A loop tyrosine sits at the heart of this site, touched by both the second and third helices of a 70-residue minibinder. It belongs to the target, a GP-PDE domain-containing protein from the Terrabacteria group. All structures here are predicted, and every change in binding is a computer model's judgment of them, not a measurement.

Target sequence: MGTVLLSMFVSLDGFVNDPQGKVGALYPDPAVLMETAFMQDSIRDTGAVVMGRRAFDMGKPDDYVGQYEYQVPIFVLTHHPPAVAPKQDEHLTFTFVTGGIEDAVARAQAAAGDREVLVIGGANTAQQALEAGVIDEVEIGVAPLLLGSGTPLFGPLRHPVRLERLRATDIGDATLLRYRVIR

Starting binder: LTEEEIRRMFRKFMKKHRLFGMHLFLRNIPHDDSDDGKGEDGEKDNKRLEAAFEEFQEEMFEKFKKYLLQ

The predicted pose of the binder on its target:
Amino acid sequence: MGTVLLSMFVSLDGFVNDPQGKVGALYPDPAVLMETAFMQDSIRDTGAVVMGRRAFDMGKPDDYVGQYEYQVPIFVLTHHPPAVAPKQDEHLTFTFVTGGIEDAVARAQAAAGDREVLVIGGANTAQQALEAGVIDEVEIGVAPLLLGSGTPLFGPLRHPVRLERLRATDIGDATLLRYRVIR
Amino acid sequence: LTEEEIRRMFRKFMKKHRLFGMHLFLRNIPHDDSDDGKGEDGEKDNKRLEAAFEEFQEEMFEKFKKYLLQ
């Protein structure tokens, strides 16, 4: 069963956005990012995607087939599936999941087989997945930046969570860290 | 390369990768991920997110331009 992956960028001092909610300083140059082994591996190794409803809506429903980097089954967490079905094909399908993050991840893992499940889109979706304990690995791009304040990457934890480092590499001037979550 | 030429190249690049860029943006920006964004508070949050995404794209353009000109 494939690995459930959470992937995002952060400042060196642990914030995912600045006090004004801006995020652009956290990302490498977009041309550099898209040419990395990180992106090539992500596209090759991802067998299913889990996203929140707001991420789905901002993406325009008919723009995914043939244009999204991940041409795989997509599972959208929502209380209310859309009335009009989005465009789909034999590779990129949509499943609207009302049963919560654990159900969405379980269905995504079944669809992905041995390939990864990427949890993306919506801070709420990522937080739900973390709190439910369904994330197997975290992948963190550390920008060469101290923000000083902002939204912390992780909210308060009731208990420490142990991690095993899987790798550390470079993406431009950022450092990419990948950890397995030890349960 | 002129700034207009670089911006044309950036628009082509972002057209190819728009959904991925948007989803990276949404991972990091705080937002209410409630269903469909309807209602007065949802509409305000949608306007805020759209404006923030436009600003994000300008930040990415400046990095793209810097990369091409180095």

That tyrosine is target Tyr27. Each candidate makes one or more replacements in the incumbent, the best binder so far.

## Candidate 1

Binder Tyr67, in helix 3, rests against target Asp29, Ala31 and Val32. What does p.Tyr67Arg do?

Prediction: The modelled interaction gets stronger, and this candidate becomes the incumbent. Arg67 gives up Ala31, stays against Val32 and forms a salt bridge with Asp29. A positive charge probably suits that acidic neighbour better than an aromatic ring does.

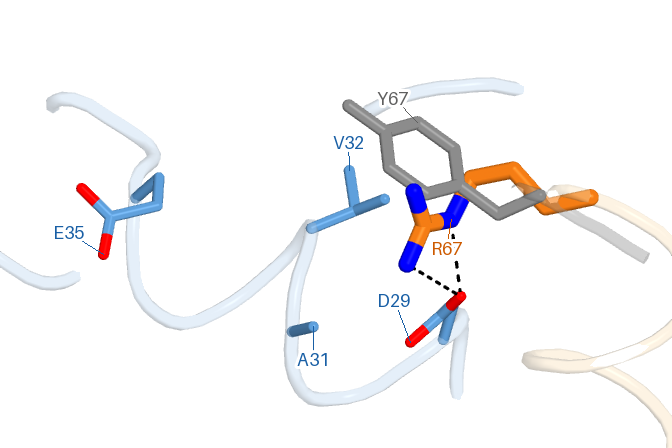
The p.Tyr67Arg replacement, old side chain gray and new one orange, with target Asp29, Ala31, Val32 and Glu35 in blue. Here and below, any dashes link polar atoms that lie close in one sampled model; only those that persist from model to model count as bonds in the text.

## Candidate 2

Binder Arg18, in the loop before helix 2, hydrogen-bonds to the backbone of target Met58. How does p.Arg18Asn fare?

Prediction: It weakens the modelled interaction, so the incumbent stays. Asn18 only grazes target Glu69, and binder Leu19 trades target Tyr64 and Tyr68 for Met34 and Met39. That rearrangement may matter more than the missing hydrogen bond.

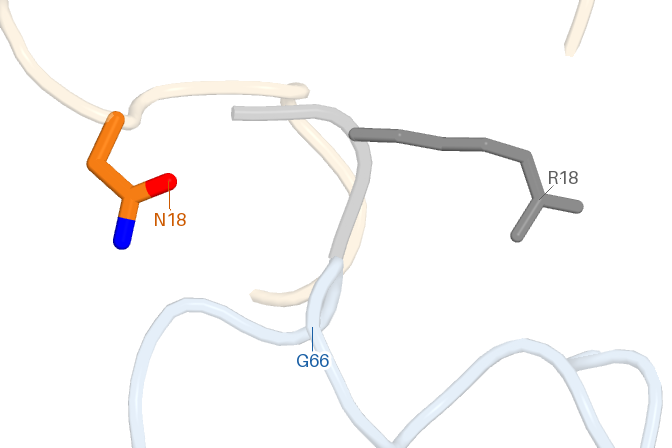
The p.Arg18Asn site with target Gly66, the old binder overlaid on the new pose.

## Candidate 3

In helix 2, binder Phe20 lies against target Leu33, Met34, Met39 and Glu69, while binder Leu26 touches Ala55 and Met58 and shares a backbone hydrogen bond with Ala123. Binder Glu50, in helix 3, brushes Met58. What comes of combining p.Phe20Leu, p.Leu26Ala and p.Glu50Pro?

Prediction: The modelled interaction gets far weaker, and none is kept. Leu20 loses Leu33, Ala26 retains only Ala55, and Pro50 has no consistent partner. Reduced hydrophobic contact and a proline within a helix could both contribute, but their effects cannot be separated.

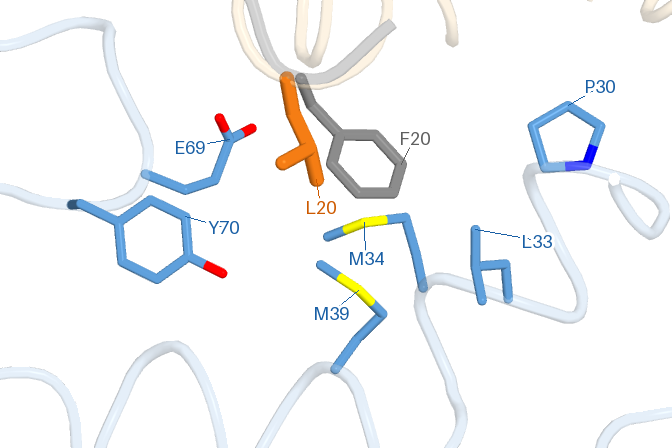
The p.Phe20Leu site with target Pro30, Leu33, Met34, Met39, Glu69 and Tyr70.

## Candidate 4

Binder Glu50 makes only glancing contact with target Met58. What happens when p.Glu50Asp shortens it by one carbon?

Prediction: A weaker modelled interaction leaves the incumbent in place. Asp50 brushes Met58 just as lightly, so its contacts do not explain the result. Aspartate's poorer fit to helices is one possible cause.

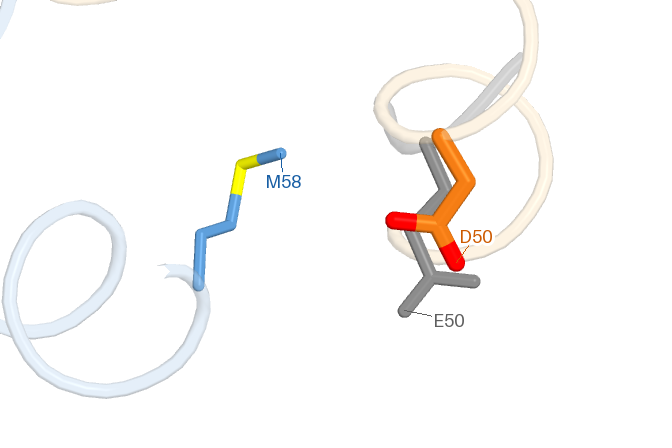
The p.Glu50Asp site with target Met58.

## Candidate 5

From helix 3, binder Lys63 hydrogen-bonds to the backbones of target Gly24 and Tyr27 and leans on Asp29. What follows from p.Lys63Thr?

Prediction: The modelled interaction becomes much weaker, and the replacement is dropped. Thr63 scarcely reaches target Pro28 and Asp29. The binder also shifts, its Phe13 leaving target Pro30 and Ala31. Threonine is probably too short to supply the hydrogen bonds that lysine makes with this stretch of backbone.

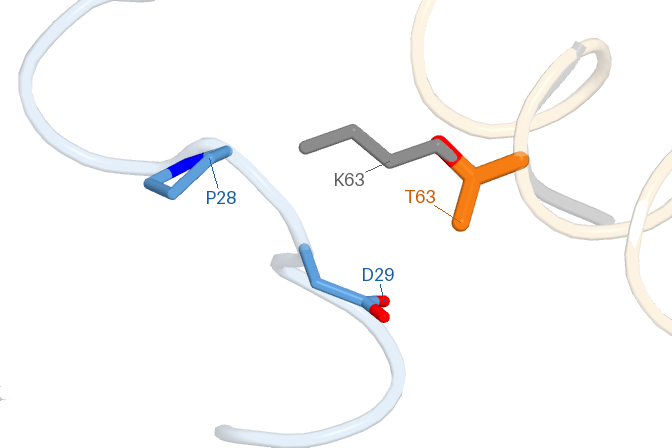
The p.Lys63Thr site with target Pro28 and Asp29, the old binder overlaid on the new pose.

## Candidate 6

Binder Gly21, in helix 2, has no lasting contact with the target. What is the effect of p.Gly21Val?

Prediction: This strengthens the modelled interaction, and Val21 joins Arg67 in the incumbent. The new side chain settles against target Pro30. The gain plausibly comes from placing a nonpolar group beside the proline ring, where glycine offers none.

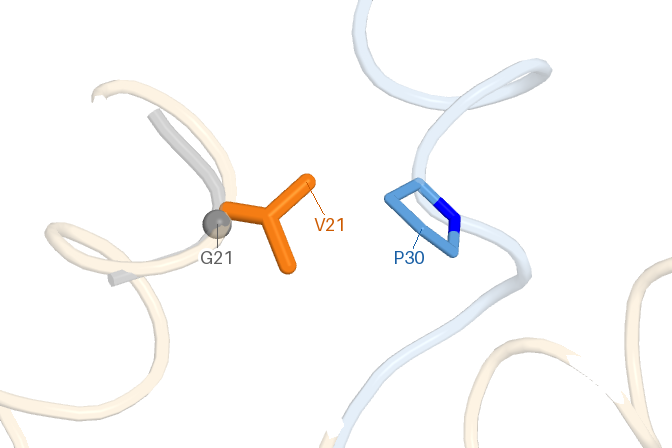
The p.Gly21Val site with target Pro30.

## Candidate 7

Binder Met22, in helix 2, touches target Met58 and Gly59. In helix 3, binder Asp45 forms a salt bridge with target Arg54, and binder Phe64 covers target Asp29 and Ala31. How do p.Met22Ile, p.Asp45Glu and p.Phe64Asn perform together?

Prediction: The modelled interaction is about the same, and the incumbent stands. Ile22 keeps only Met58, Glu45 touches Arg54 without the salt bridge, and Asn64 leaves Ala31 but hydrogen-bonds to Asp29. These changes may each be minor, or they may offset one another.

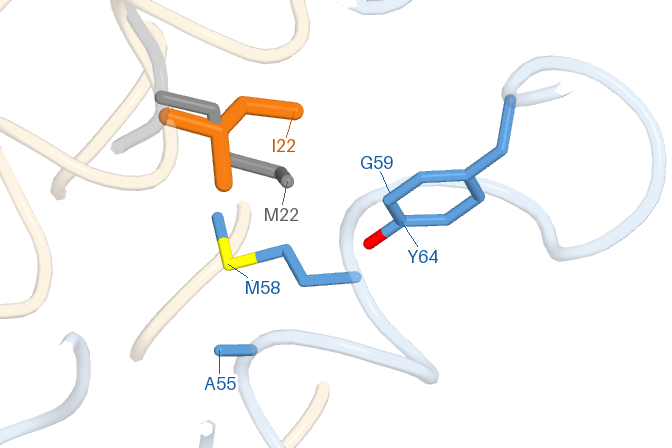
The p.Met22Ile site with target Ala55, Met58, Gly59 and Tyr64.

## Candidate 8

Binder Arg18 bonds to the backbone of target Met58, a residue that binder Leu49 also touches from helix 3. Binder Asp32, in the long loop, skims target Arg54. What do p.Arg18Pro, p.Asp32Asn and p.Leu49Ile bring?

Prediction: The modelled interaction gets stronger, and all three are carried forward. Pro18 now rests on target Gln67, while Asn32 and Ile49 keep their predecessors' partners. Binder Phe13 gains target Met34. Proline may steady the turn into helix 2, though no single replacement can take the credit.

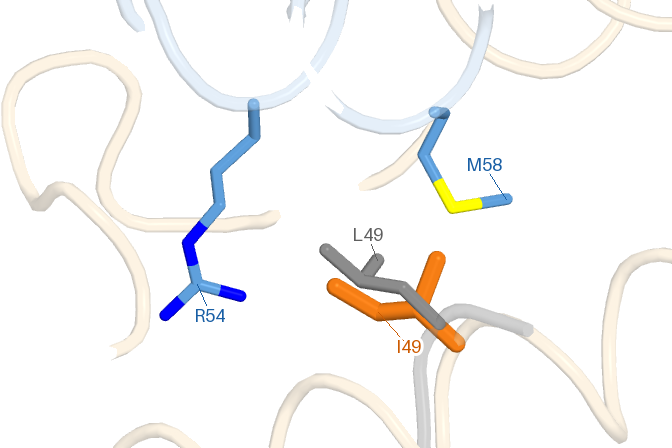
The p.Leu49Ile site with target Arg54 and Met58.

## Candidate 9

Binder Ile29, in the long loop, shares a backbone hydrogen bond with target Ala123. In helix 3, binder Glu59 and Lys63 both bond to the backbone of target Gly24, with Lys63 also reaching Tyr27 and Asp29. Where do p.Ile29Pro, p.Glu59Met and p.Lys63Val lead?

Prediction: The set is discarded, with a far weaker modelled interaction. The binder cannot be placed reliably, so its new contacts are unknown. Proline lacks a backbone NH, and the methionine and valine side chains cannot reproduce the old hydrogen bonds, so several anchors may fail together.

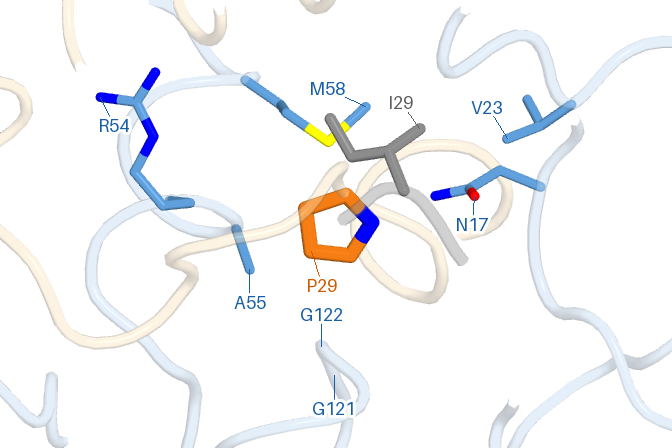
The p.Ile29Pro site with target Asn17, Val23, Arg54, Ala55, Met58, Gly121 and Gly122.

## Candidate 10

Binder Val21 meets target Pro30, binder Leu26 lies on target Ala55 and Met58, and binder Ile29 has its backbone bond to target Ala123. What results from p.Val21Ser, p.Leu26Arg and p.Ile29Lys?

Prediction: Together they weaken the modelled interaction and are not retained. Ser21 loses Pro30. Lys29 keeps Ala123 and adds target Met58 and a bond to the target's Gly21 backbone. Arg26 reaches target Met51 and hydrogen-bonds to Tyr64, Tyr68 and the Ala55 backbone, while binder His23 loses Met51 and Tyr64. The new bonds may not repay the lost packing and the cost of burying a charge, though no replacement is isolated here.

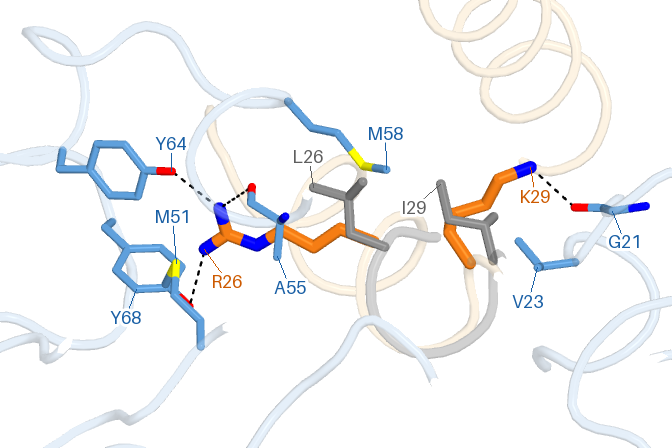
The p.Leu26Arg and p.Ile29Lys sites with target Gly21, Val23, Met51, Ala55, Met58, Tyr64 and Tyr68.

## Candidate 11

In the incumbent, binder Met22 sits against target Met58. How does p.Met22Leu compare?

Prediction: There is little change in the modelled interaction, so Met22 stays. Leu22 touches the same methionine, as isoleucine does in candidate 7, suggesting that several nonpolar shapes can serve here.

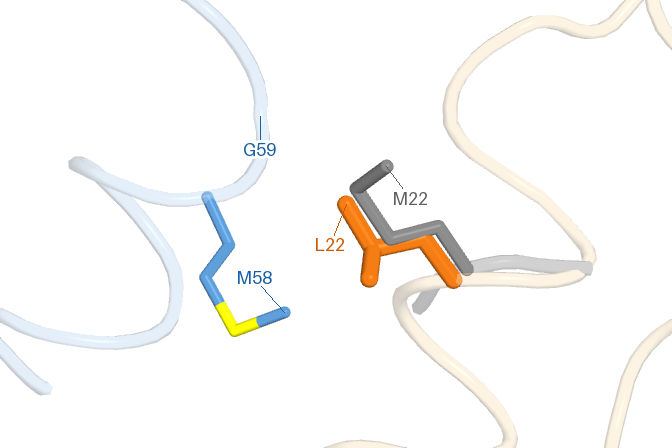
The p.Met22Leu site with target Met58 and Gly59.

## Candidate 12

Binder Asp45 pairs its charge with target Arg54. What does p.Asp45Glu do on its own?

Prediction: The modelled interaction holds roughly level, and Asp45 remains. Glu45 makes only faint contact with Arg54. The salt bridge therefore seems to contribute little, as is common for charge pairs exposed to water.

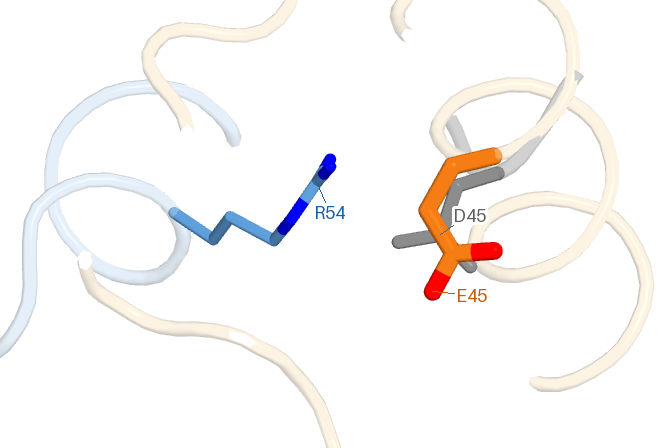
The p.Asp45Glu site with target Arg54.

## Candidate 13

Binder His23, in helix 2, nestles among target Met51, Tyr64 and Tyr68 and hydrogen-bonds to Tyr64. What happens with p.His23Glu?

Prediction: The incumbent is kept, as the modelled interaction hardly moves. Glu23 retains only Tyr68, but other contacts appear, including a hydrogen bond from binder Arg27 to target Tyr70. These may make up for the loss.

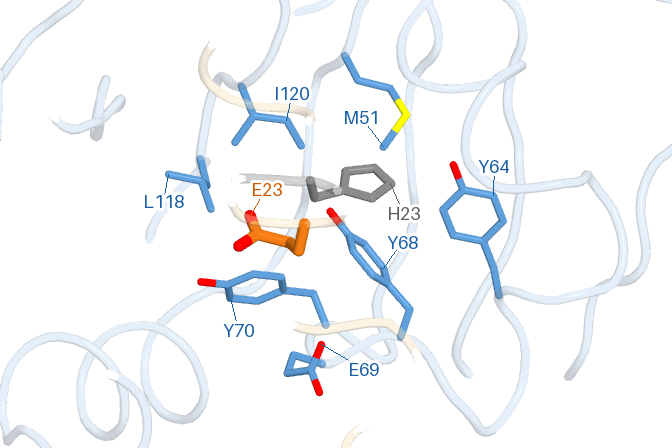
The p.His23Glu site with target Met51, Tyr64, Tyr68, Glu69, Tyr70, Leu118 and Ile120.

## Candidate 14

Binder Phe20 contacts target Pro30, Leu33, Met34, Met39 and Glu69. The binder's own Pro30, in the long loop, grazes target Asn17, and its Lys63 holds the backbones of target Gly24 and Tyr27 beside Asp29. How do p.Phe20Arg, p.Pro30His and p.Lys63Met fare?

Prediction: The modelled interaction weakens sharply, and all three are dropped. Arg20 forms a salt bridge with Glu69 but loses target Pro30 and Leu33, while His30 meets target Asn124. Met63 touches target Pro28 and Asp29 without hydrogen bonding. Candidate 5 makes the loss of lysine a likely contributor, and removing the aromatic ring may add to it.

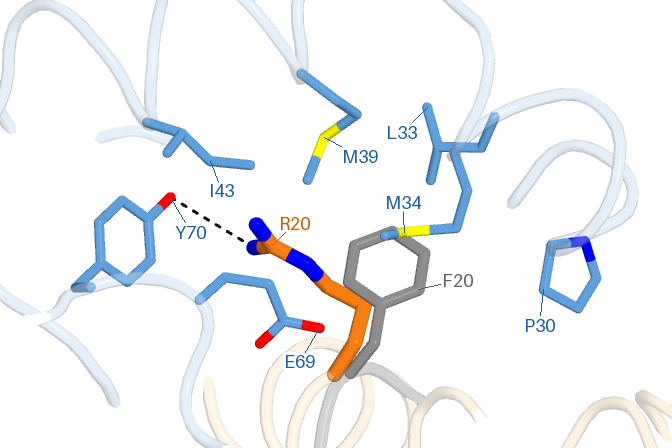
The p.Phe20Arg site with target Pro30, Leu33, Met34, Met39, Ile43, Glu69 and Tyr70.

## Candidate 15

Binder Asp33, in the long loop, touches target Gly52 and hydrogen-bonds with Thr125 and the Arg53 backbone. What is the effect of p.Asp33Gln?

Prediction: The modelled interaction is essentially unchanged, and Asp33 stays. Gln33 keeps just a hydrogen bond to Thr125. The contacts do not explain why losing the rest costs so little.

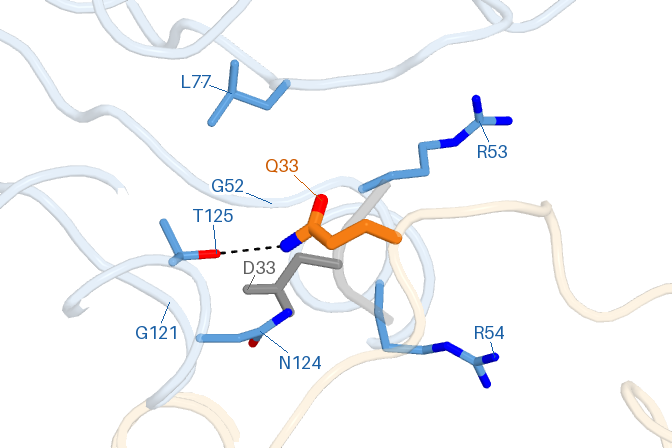
The p.Asp33Gln site with target Gly52, Arg53, Arg54, Leu77, Gly121, Asn124 and Thr125.

## The resulting design

Candidate 8 is the overall best, carrying p.Arg18Pro, p.Gly21Val, p.Asp32Asn, p.Leu49Ile and p.Tyr67Arg. Its modelled interaction is far stronger than the starting binder's, and its interface is predicted with confidence.

Final binder: LTEEEIRRMFRKFMKKHPLFVMHLFLRNIPHNDSDDGKGEDGEKDNKRIEAAFEEFQEEMFEKFKKRLLQ

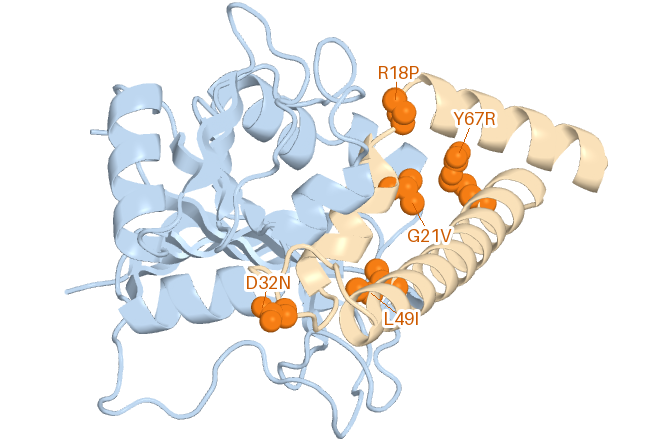
The whole final complex, target pale blue and binder pale orange, with side chains that differ from the start as orange spheres.

## What does this target want from a binder?

The predictions favor a firm hold on the target stretch from Gly24 to Met39. Binder position 63 appears to need a long hydrogen-bond donor such as lysine, and position 67 benefits from arginine beside target Asp29. Valine suits binder position 21, against target Pro30. Phenylalanine looks preferable at position 20, facing target Leu33, Met34 and Met39, although it is never replaced alone. Binder Pro18, Asn32 and Ile49 are supported only as a group. Binder Arg27 and Asn28 supply further hydrogen bonds, the latter to target Tyr27 among others, but remain untested.

The model tolerates the replacements tried at binder positions 22, 23, 33 and 45. It disfavors asparagine at 18, aspartate at 50 and especially the loss of Lys63. Less certainly, since the evidence comes from combinations, the predictions argue against proline within helix 3 and against shrinking or charging the nonpolar side chains at binder positions 20 and 26.